Student: Which surface of the target does this nanobody cover? The target is mannose-1-phosphate guanylyltransferase (GDP) / mannose-6-phosphate isomerase, possibly just one domain of it.

Target sequence: MKKVTKCPWGNFEVLLDAPDHKVKRIVVEPGGCLSLQLHHLRSEHWFIVSGRGIAIVDGKKKSIRAGSSIDIPKKSKHRVQNSFDEVLVFIEVQTGDYCGDDDIERFEDKYGRI

Starting binder: EVQLLESGGGEVQPGGSLRLSCAASGFTISTYSMSWYRQAPGKQREWVSTIFLSGITAYAESVKGRFTISRDNAKNTLYLQMSSLRAEDTAVYYCATFLRPADSKPDDLGKGYWGQGTLVTVKP

Backbone model:
Amino acid sequence: MKKVTKCPWGNFEVLLDAPDHKVKRIVVEPGGCLSLQLHHLRSEHWFIVSGRGIAIVDGKKKSIRAGSSIDIPKKSKHRVQNSFDEVLVFIEVQTGDYCGDDDIERFEDKYGRI
Amino acid sequence: EVQLLESGGGEVQPGGSLRLSCAASGFTISTYSMSWYRQAPGKQREWVSTIFLSGITAYAESVKGRFTISRDNAKNTLYLQMSSLRAEDTAVYYCATFLRPADSKPDDLGKGYWGQGTLVTVKP
Repeated sequence: MKKVTKCPWGNFEVLLDAPDHKVKRIVVEPGGCLSLQLHHLRSEHWFIVSGRGIAIVDGKKKSIRAGSSIDIPKKSKHRVQNSFDEVLVFIEVQTGDYCGDDDIERFEDKYGRI
Repeated sequence: EVQLLESGGGEVQPGGSLRLSCAASGFTISTYSMSWYRQAPGKQREWVSTIFLSGITAYAESVKGRFTISRDNAKNTLYLQMSSLRAEDTAVYYCATFLRPADSKPDDLGKGYWGQGTLVTVKP
């Protein structure tokens, strides 16, 4: 069953879900900003499909746009911000011993989720 | 009303053991991931361990092999078994939950619940 999950910054859809990997399509609306977060048991790879934004990984900012890719090691603090006027869309591939959505620690959240 | 109440802290010699408990009320601990954090004087709070919904556990590198997180769902209680304690383990220990169930609405998600903490002192 396909399910789109709404979030304050946009939405995501789980495209593939297995015990040791997960694939999400993530949509960040203009002005949207994901929480500063980390995961203890999984790594992530982001491939930017469309739009633009700023990725922060372990305090380092990177400009991202269609075709960009970002590797996020497990336990690395990361976030993405869309301060542009287009929707940002990226594919997130998760790998590790556990890819459950409850593996998240948030440090900053524009929307009060901490 | 969600409440978390830690107990089991105290003074211990290096190499000693303690078992911390976190009694939960107002929710069922088996439906959320549960974590232990600690804060040493003058330092930022740091993550120690988490037990996830699946039962999988994770530990900070500094405690791996020495600490064991577990839960007793019948007692609605989270535990941290600490062994081979060192001076650097001296801290106030907190249990916490930040669980976002997969089907929860966004405005119900990410709310942090913390206990009051229990002090562990490892004497030099």

Tutor: Mostly loops, including target Lys6 to Pro8, His40, Leu41, Tyr98, Asp102, Asp103 and the C-terminal tail, plus Glu105 and Arg106 on a strand. Numbering is sequential along each chain, with no antibody scheme. All structures and outcomes here are computed predictions, plausible but not confirmed by measurement.

Student: What does the substitution A58T do in the binder's CDR2?

Tutor: It is predicted to bind worse than the start. Ala58 rests against target Leu41, where a branched threonine may not fit, but the variant has no reliable pose to show that.

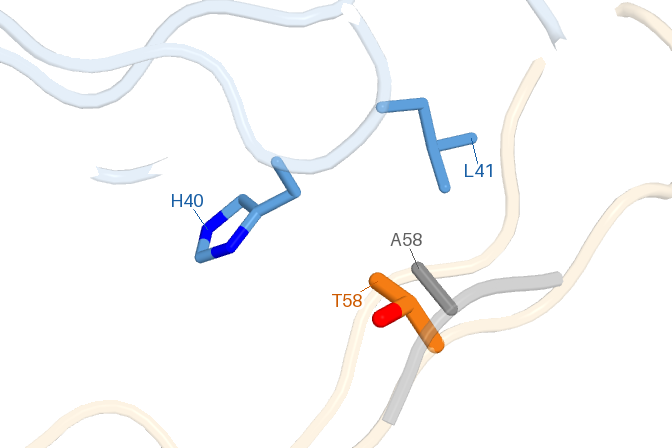
A58T beside target His40 and Leu41, with the old side chain gray, the new one orange and target residues blue. Dashes in these pictures mark polar contacts in a single prediction; the text goes by what most predictions agree on, which may be fewer bonds.

Student: And I56T, in the same loop?

Tutor: It is inferior by the score, so the start remains the incumbent. Ile56 lies against target Tyr98. Losing hydrophobic surface there may hurt, though the new pose is uncertain.

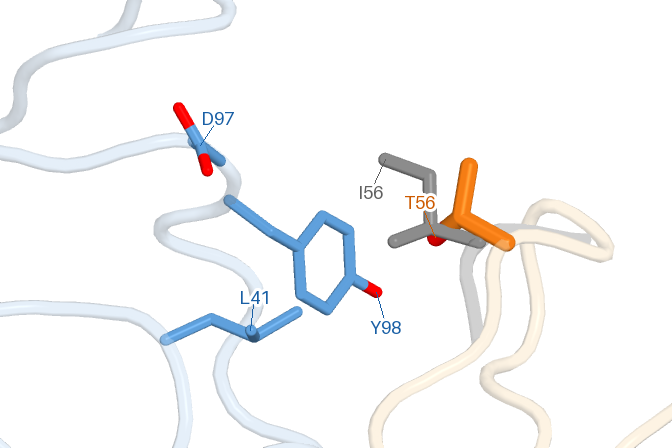
I56T, laid onto the earlier design's pose, with target Leu41, Asp97 and Tyr98.

Student: What about P106E in CDR3?

Tutor: This variant is predicted to bind better and becomes the incumbent. Proline touches target Lys6 and Cys7; glutamate keeps only Lys6. Opposite charges may help, although no salt bridge appears.

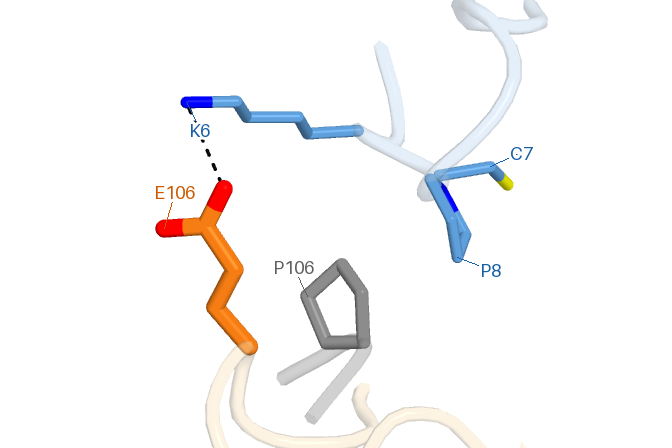
P106E near target Lys6, Cys7 and Pro8.

Student: How does S33Y+L109I fare?

Tutor: It is far inferior by the score. In CDR1, Ser33 meets target Asp102, while Leu109 in CDR3 meets target Pro8 and Arg113. The variant cannot be placed confidently. Tyrosine may be too bulky, but either substitution could be responsible.

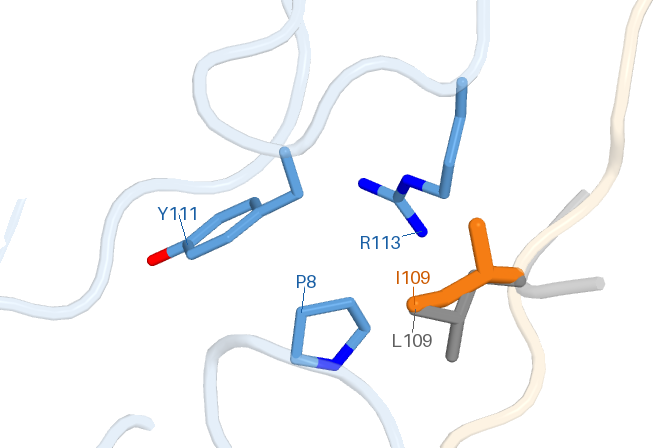
L109I with target Pro8, Tyr111 and Arg113.

Student: And F98H+A102T, both in CDR3?

Tutor: The pair is about level by the score and is not kept. Binder Phe98 grazes target Arg113 and Ile114, whereas histidine grazes Ile104. Binder Ala102 brushes target Thr5, and threonine finds no steady partner. Little contact is at stake.

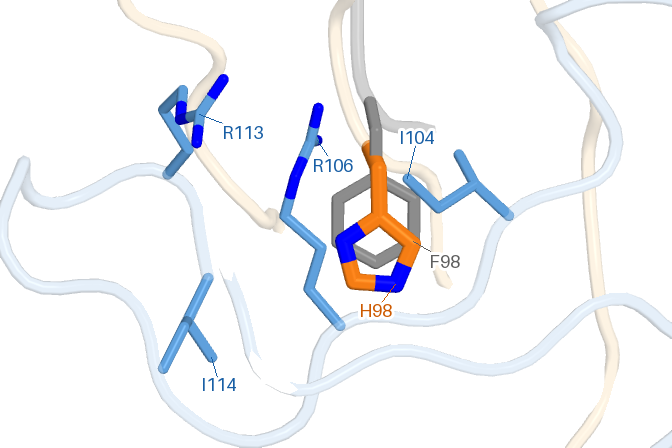
F98H among target Ile104, Arg106, Arg113 and Ile114.

Student: What happens with L53K in CDR2?

Tutor: It is predicted to bind worse, so the incumbent stays. Both residues lie against target Asp102 and hydrogen-bond to it through their backbone. Binder Ser33 even gains a bond to that aspartate's backbone, so the contacts do not explain the result.

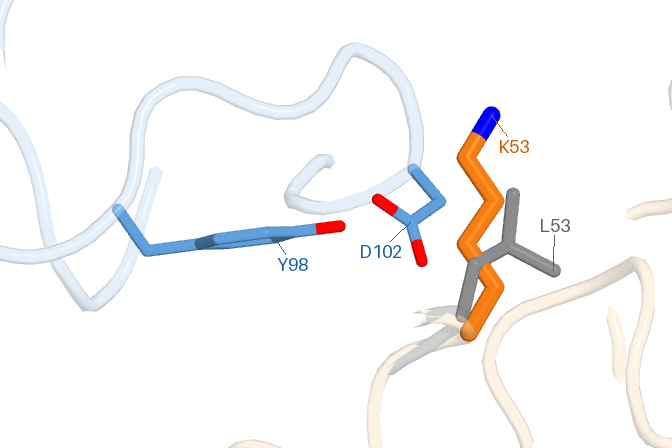
L53K beside target Tyr98 and Asp102.

Student: How about S54P+F98Y?

Tutor: Superior by the score, this becomes the incumbent. Proline keeps serine's contact with target Tyr98. The binder's new Tyr98 settles against target Arg106 and Ile114 and hydrogen-bonds to the Arg106 backbone, which phenylalanine's side chain cannot do. Binder Asp107 also gains a backbone bond with target Lys6. The hydroxyl plausibly helps, but the trial does not isolate it.

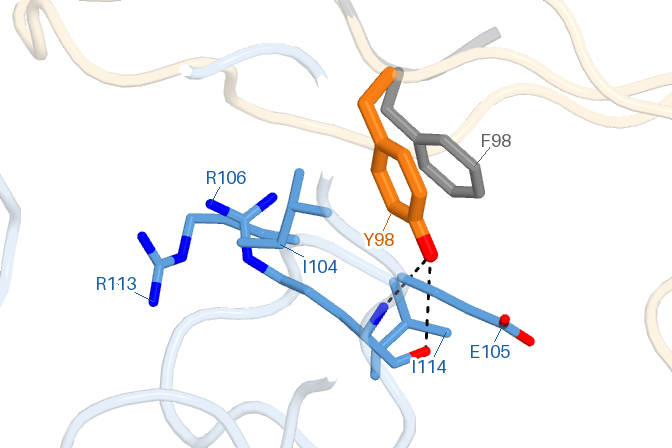
F98Y with target Ile104, Glu105, Arg106, Arg113 and Ile114.

Student: What does G110E+G112R do in CDR3?

Tutor: It is predicted to bind better, and both substitutions carry forward. Gly110's backbone bond to target Arg106 gives way to a glutamate salt bridge, plus contact with target Arg113. Binder Arg112, like the glycine, only skims the surface. An acid suits these arginines, perhaps outweighing a few lost contacts, including binder Tyr98's with target Ile114.

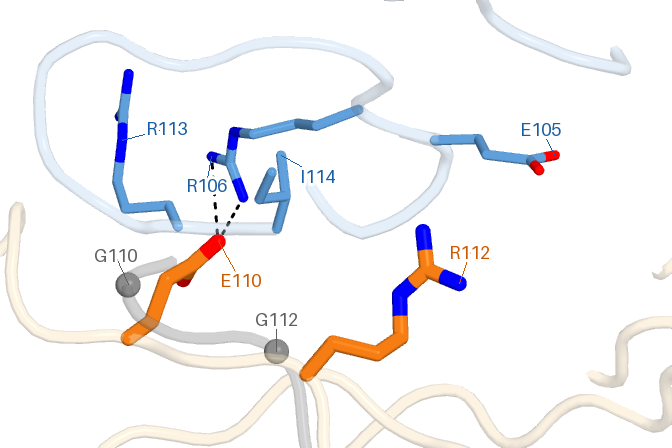
G110E+G112R near target Glu105, Arg106, Arg113 and Ile114.

Student: And A58G+E110A?

Tutor: That pair is inferior to the incumbent by the score. Glycine nearly loses target Leu41, while alanine gives up the salt bridge to target Arg106. Either shortened side chain could account for it.

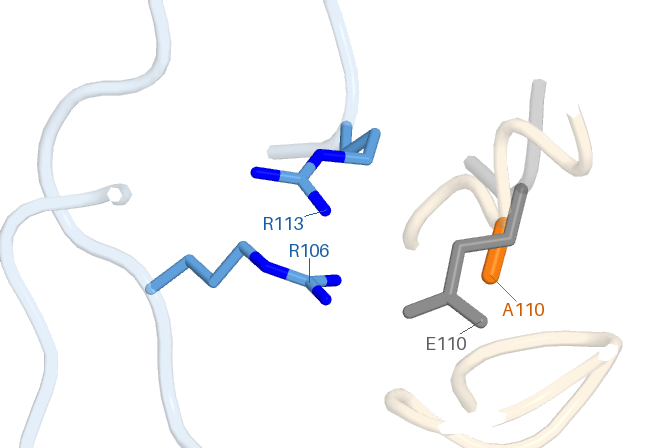
E110A beside target Arg106 and Arg113.

Student: What does L53K do on the present incumbent?

Tutor: Here it is predicted to bind better and is kept. The packing and backbone bond with target Asp102 are again unchanged. Lysine near an acid seems sensible, but charge alone cannot explain opposite outcomes. The intervening substitutions, perhaps neighboring Pro54, presumably alter its setting.

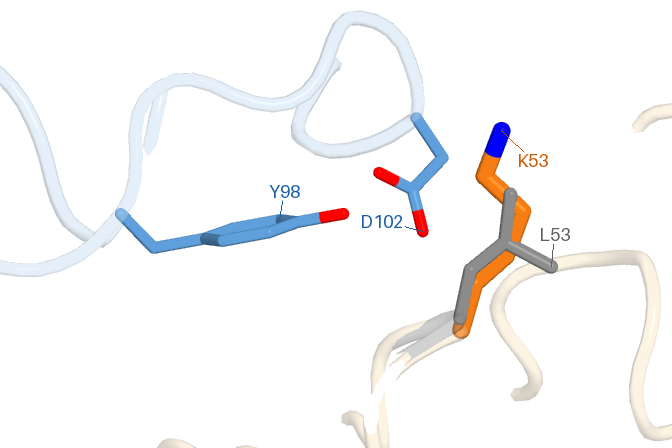
L53K with target Tyr98 and Asp102.

Student: How does P54T+Y98H compare?

Tutor: By the score it is inferior. Threonine still touches target Tyr98, but histidine loses the bond to target Arg106's backbone and only brushes that residue and Ile104. Its shorter reach may matter, as may losing proline's rigidity.

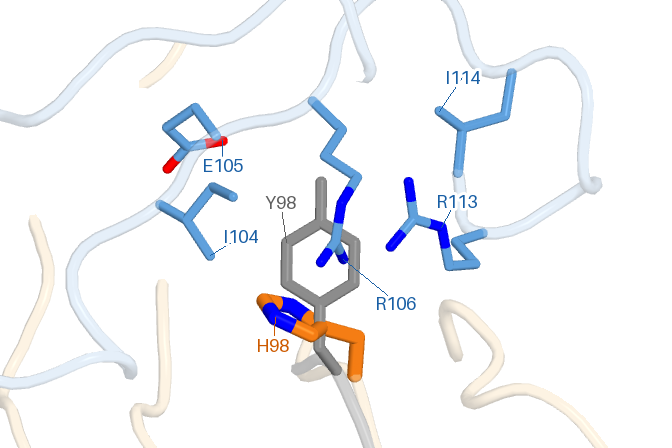
Y98H among target Ile104, Glu105, Arg106, Arg113 and Ile114.

Student: And S33Y+Y59K?

Tutor: It is predicted to bind far worse, with no dependable pose. Ser33 hydrogen-bonds to target Asp102's backbone, whereas Tyr59 in CDR2 hardly reaches target Lys75. Both trials containing S33Y fare badly, suggesting crowding, though neither tests it alone.

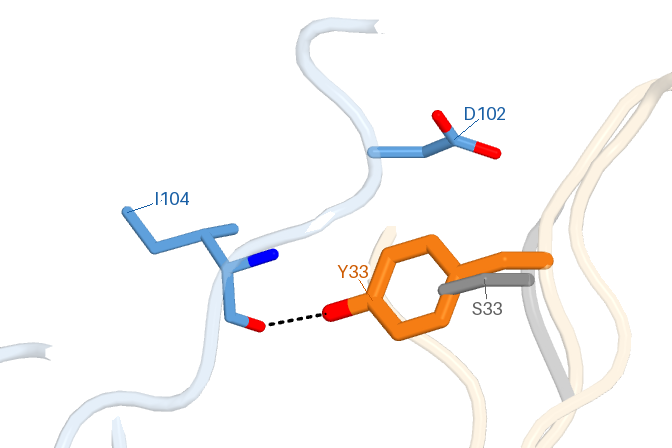
S33Y beside target Asp102 and Ile104.

Student: What about S33A+L109W?

Tutor: This is superior by the score and takes over as incumbent. Alanine stays against target Asp102 without serine's hydrogen bond. Tryptophan keeps target Pro8 and Arg113, leaves Tyr111 and adds Lys6 and Cys7. Binder Arg112 also gains a bond to target Arg106's backbone. The broad ring may cover this patch better, but the credit belongs to the pair.

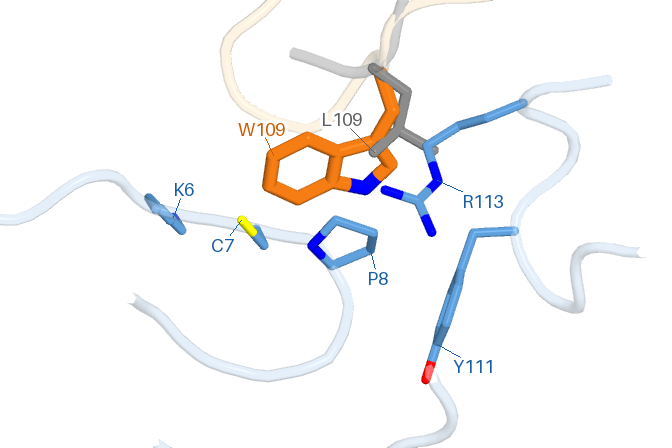
L109W with target Lys6, Cys7, Pro8, Tyr111 and Arg113.

Student: What comes of F52Y+T57L in CDR2?

Tutor: Predicted binding is essentially unchanged, and the incumbent stands. Tyrosine keeps phenylalanine's contacts with target Leu41, Tyr98, Asp102 and Asp103 and adds a hydrogen bond to Asp103. Either residue at binder position 57 only grazes Leu41. Binder Lys53 loses its packing against Asp102, possibly offsetting the new bond.

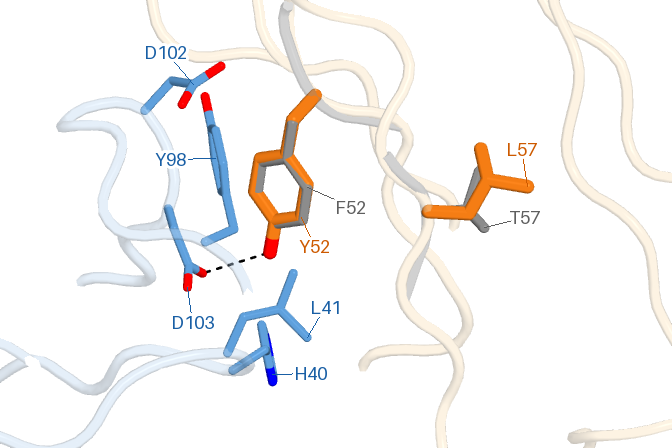
F52Y+T57L near target His40, Leu41, Tyr98, Asp102 and Asp103.

Student: And F52P+E106Q?

Tutor: The variant is far inferior by the score. Of Phe52's partners, proline retains only target Tyr98, and binder Tyr37 and Lys53 lose their hydrogen bonds to the target. Binder Glu106 has no steady contact by now, and glutamine merely brushes target Lys6, so the missing ring is the likelier cause.

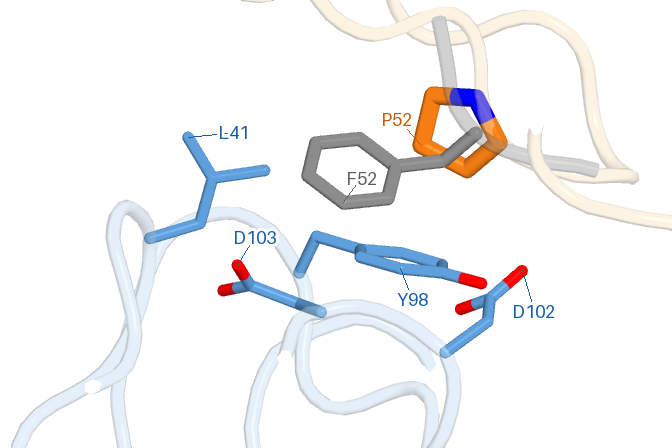
F52P with target Leu41, Tyr98, Asp102 and Asp103.

Student: How does F52L+E110G do?

Tutor: It is predicted to bind far worse. Leucine reaches the same target residues as phenylalanine, but glycine loses the salt bridge to target Arg106, and binder Tyr98 also lets go of that arginine. Those losses may dominate, although leucine could also fit less snugly.

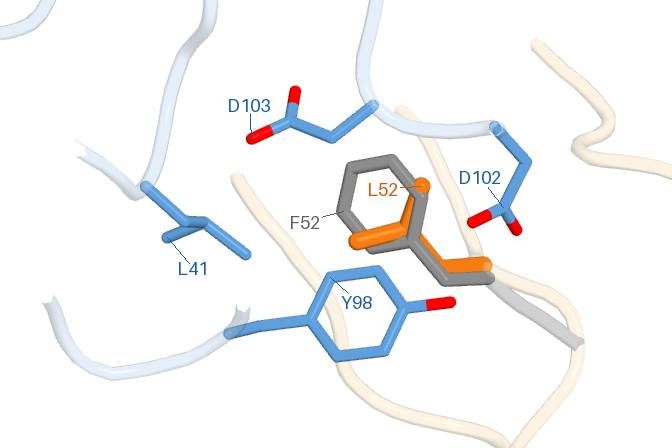
F52L among target Leu41, Tyr98, Asp102 and Asp103.

Student: What about K53D+Y98F?

Tutor: By the score, that is far inferior. Aspartate keeps the backbone bond to target Asp102 but loses the packing and puts one acid near another. Phenylalanine still touches target Arg106 and adds Arg113, yet both it and binder Arg112 now lack a bond to the Arg106 backbone. A new salt bridge from Arg112 to target Glu105 apparently cannot compensate.

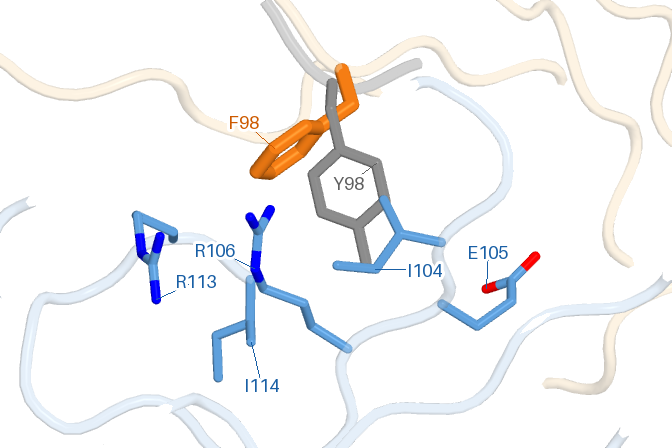
Y98F near target Ile104, Glu105, Arg106, Arg113 and Ile114.

Student: Which design ranks highest overall?

Tutor: The one carrying S33A+L53K+S54P+F98Y+P106E+L109W+G110E+G112R. It is predicted to bind far better than the start, with a confidently modelled interface.

Its sequence: EVQLLESGGGEVQPGGSLRLSCAASGFTISTYAMSWYRQAPGKQREWVSTIFKPGITAYAESVKGRFTISRDNAKNTLYLQMSSLRAEDTAVYYCATYLRPADSKEDDWEKRYWGQGTLVTVKP

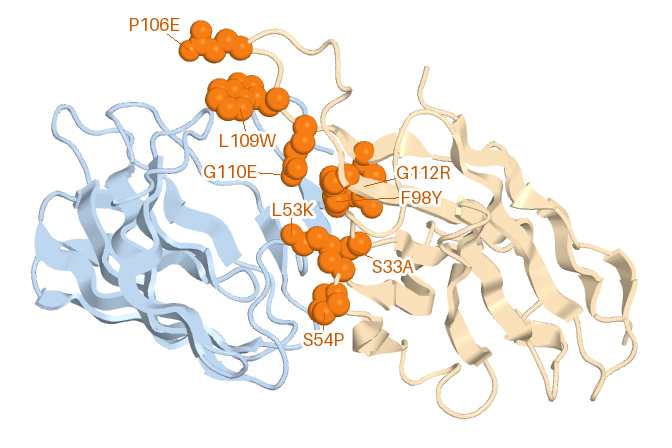
The whole final complex, with the target pale blue, the binder pale orange and side chains that differ from the start as orange spheres.

Student: So what does this target want from a binder?

Tutor: The predictions favor an aromatic ring at binder position 52, spanning target Leu41, Tyr98, Asp102 and Asp103. Around it, they favor Pro54 and Ile56 against target Tyr98, alanine at 58 against Leu41, and a small residue at 33 beside Asp102. Lysine at 53 helps only in the later background. Binder framework residues Tyr37 and Trp47 meet target Glu105 and His40, though no trial varies them.

In CDR3, they favor engaging target Arg106 through a tyrosine at 98, an acid at 110 and an arginine at 112, with a broad ring at 109 over target Lys6 to Pro8. They disfavor threonine at 56 or 58 and, with less certainty because those trials pair substitutions, bulk at 33, a nonaromatic residue at 52, an acid at 53, and losing the bonds to target Arg106.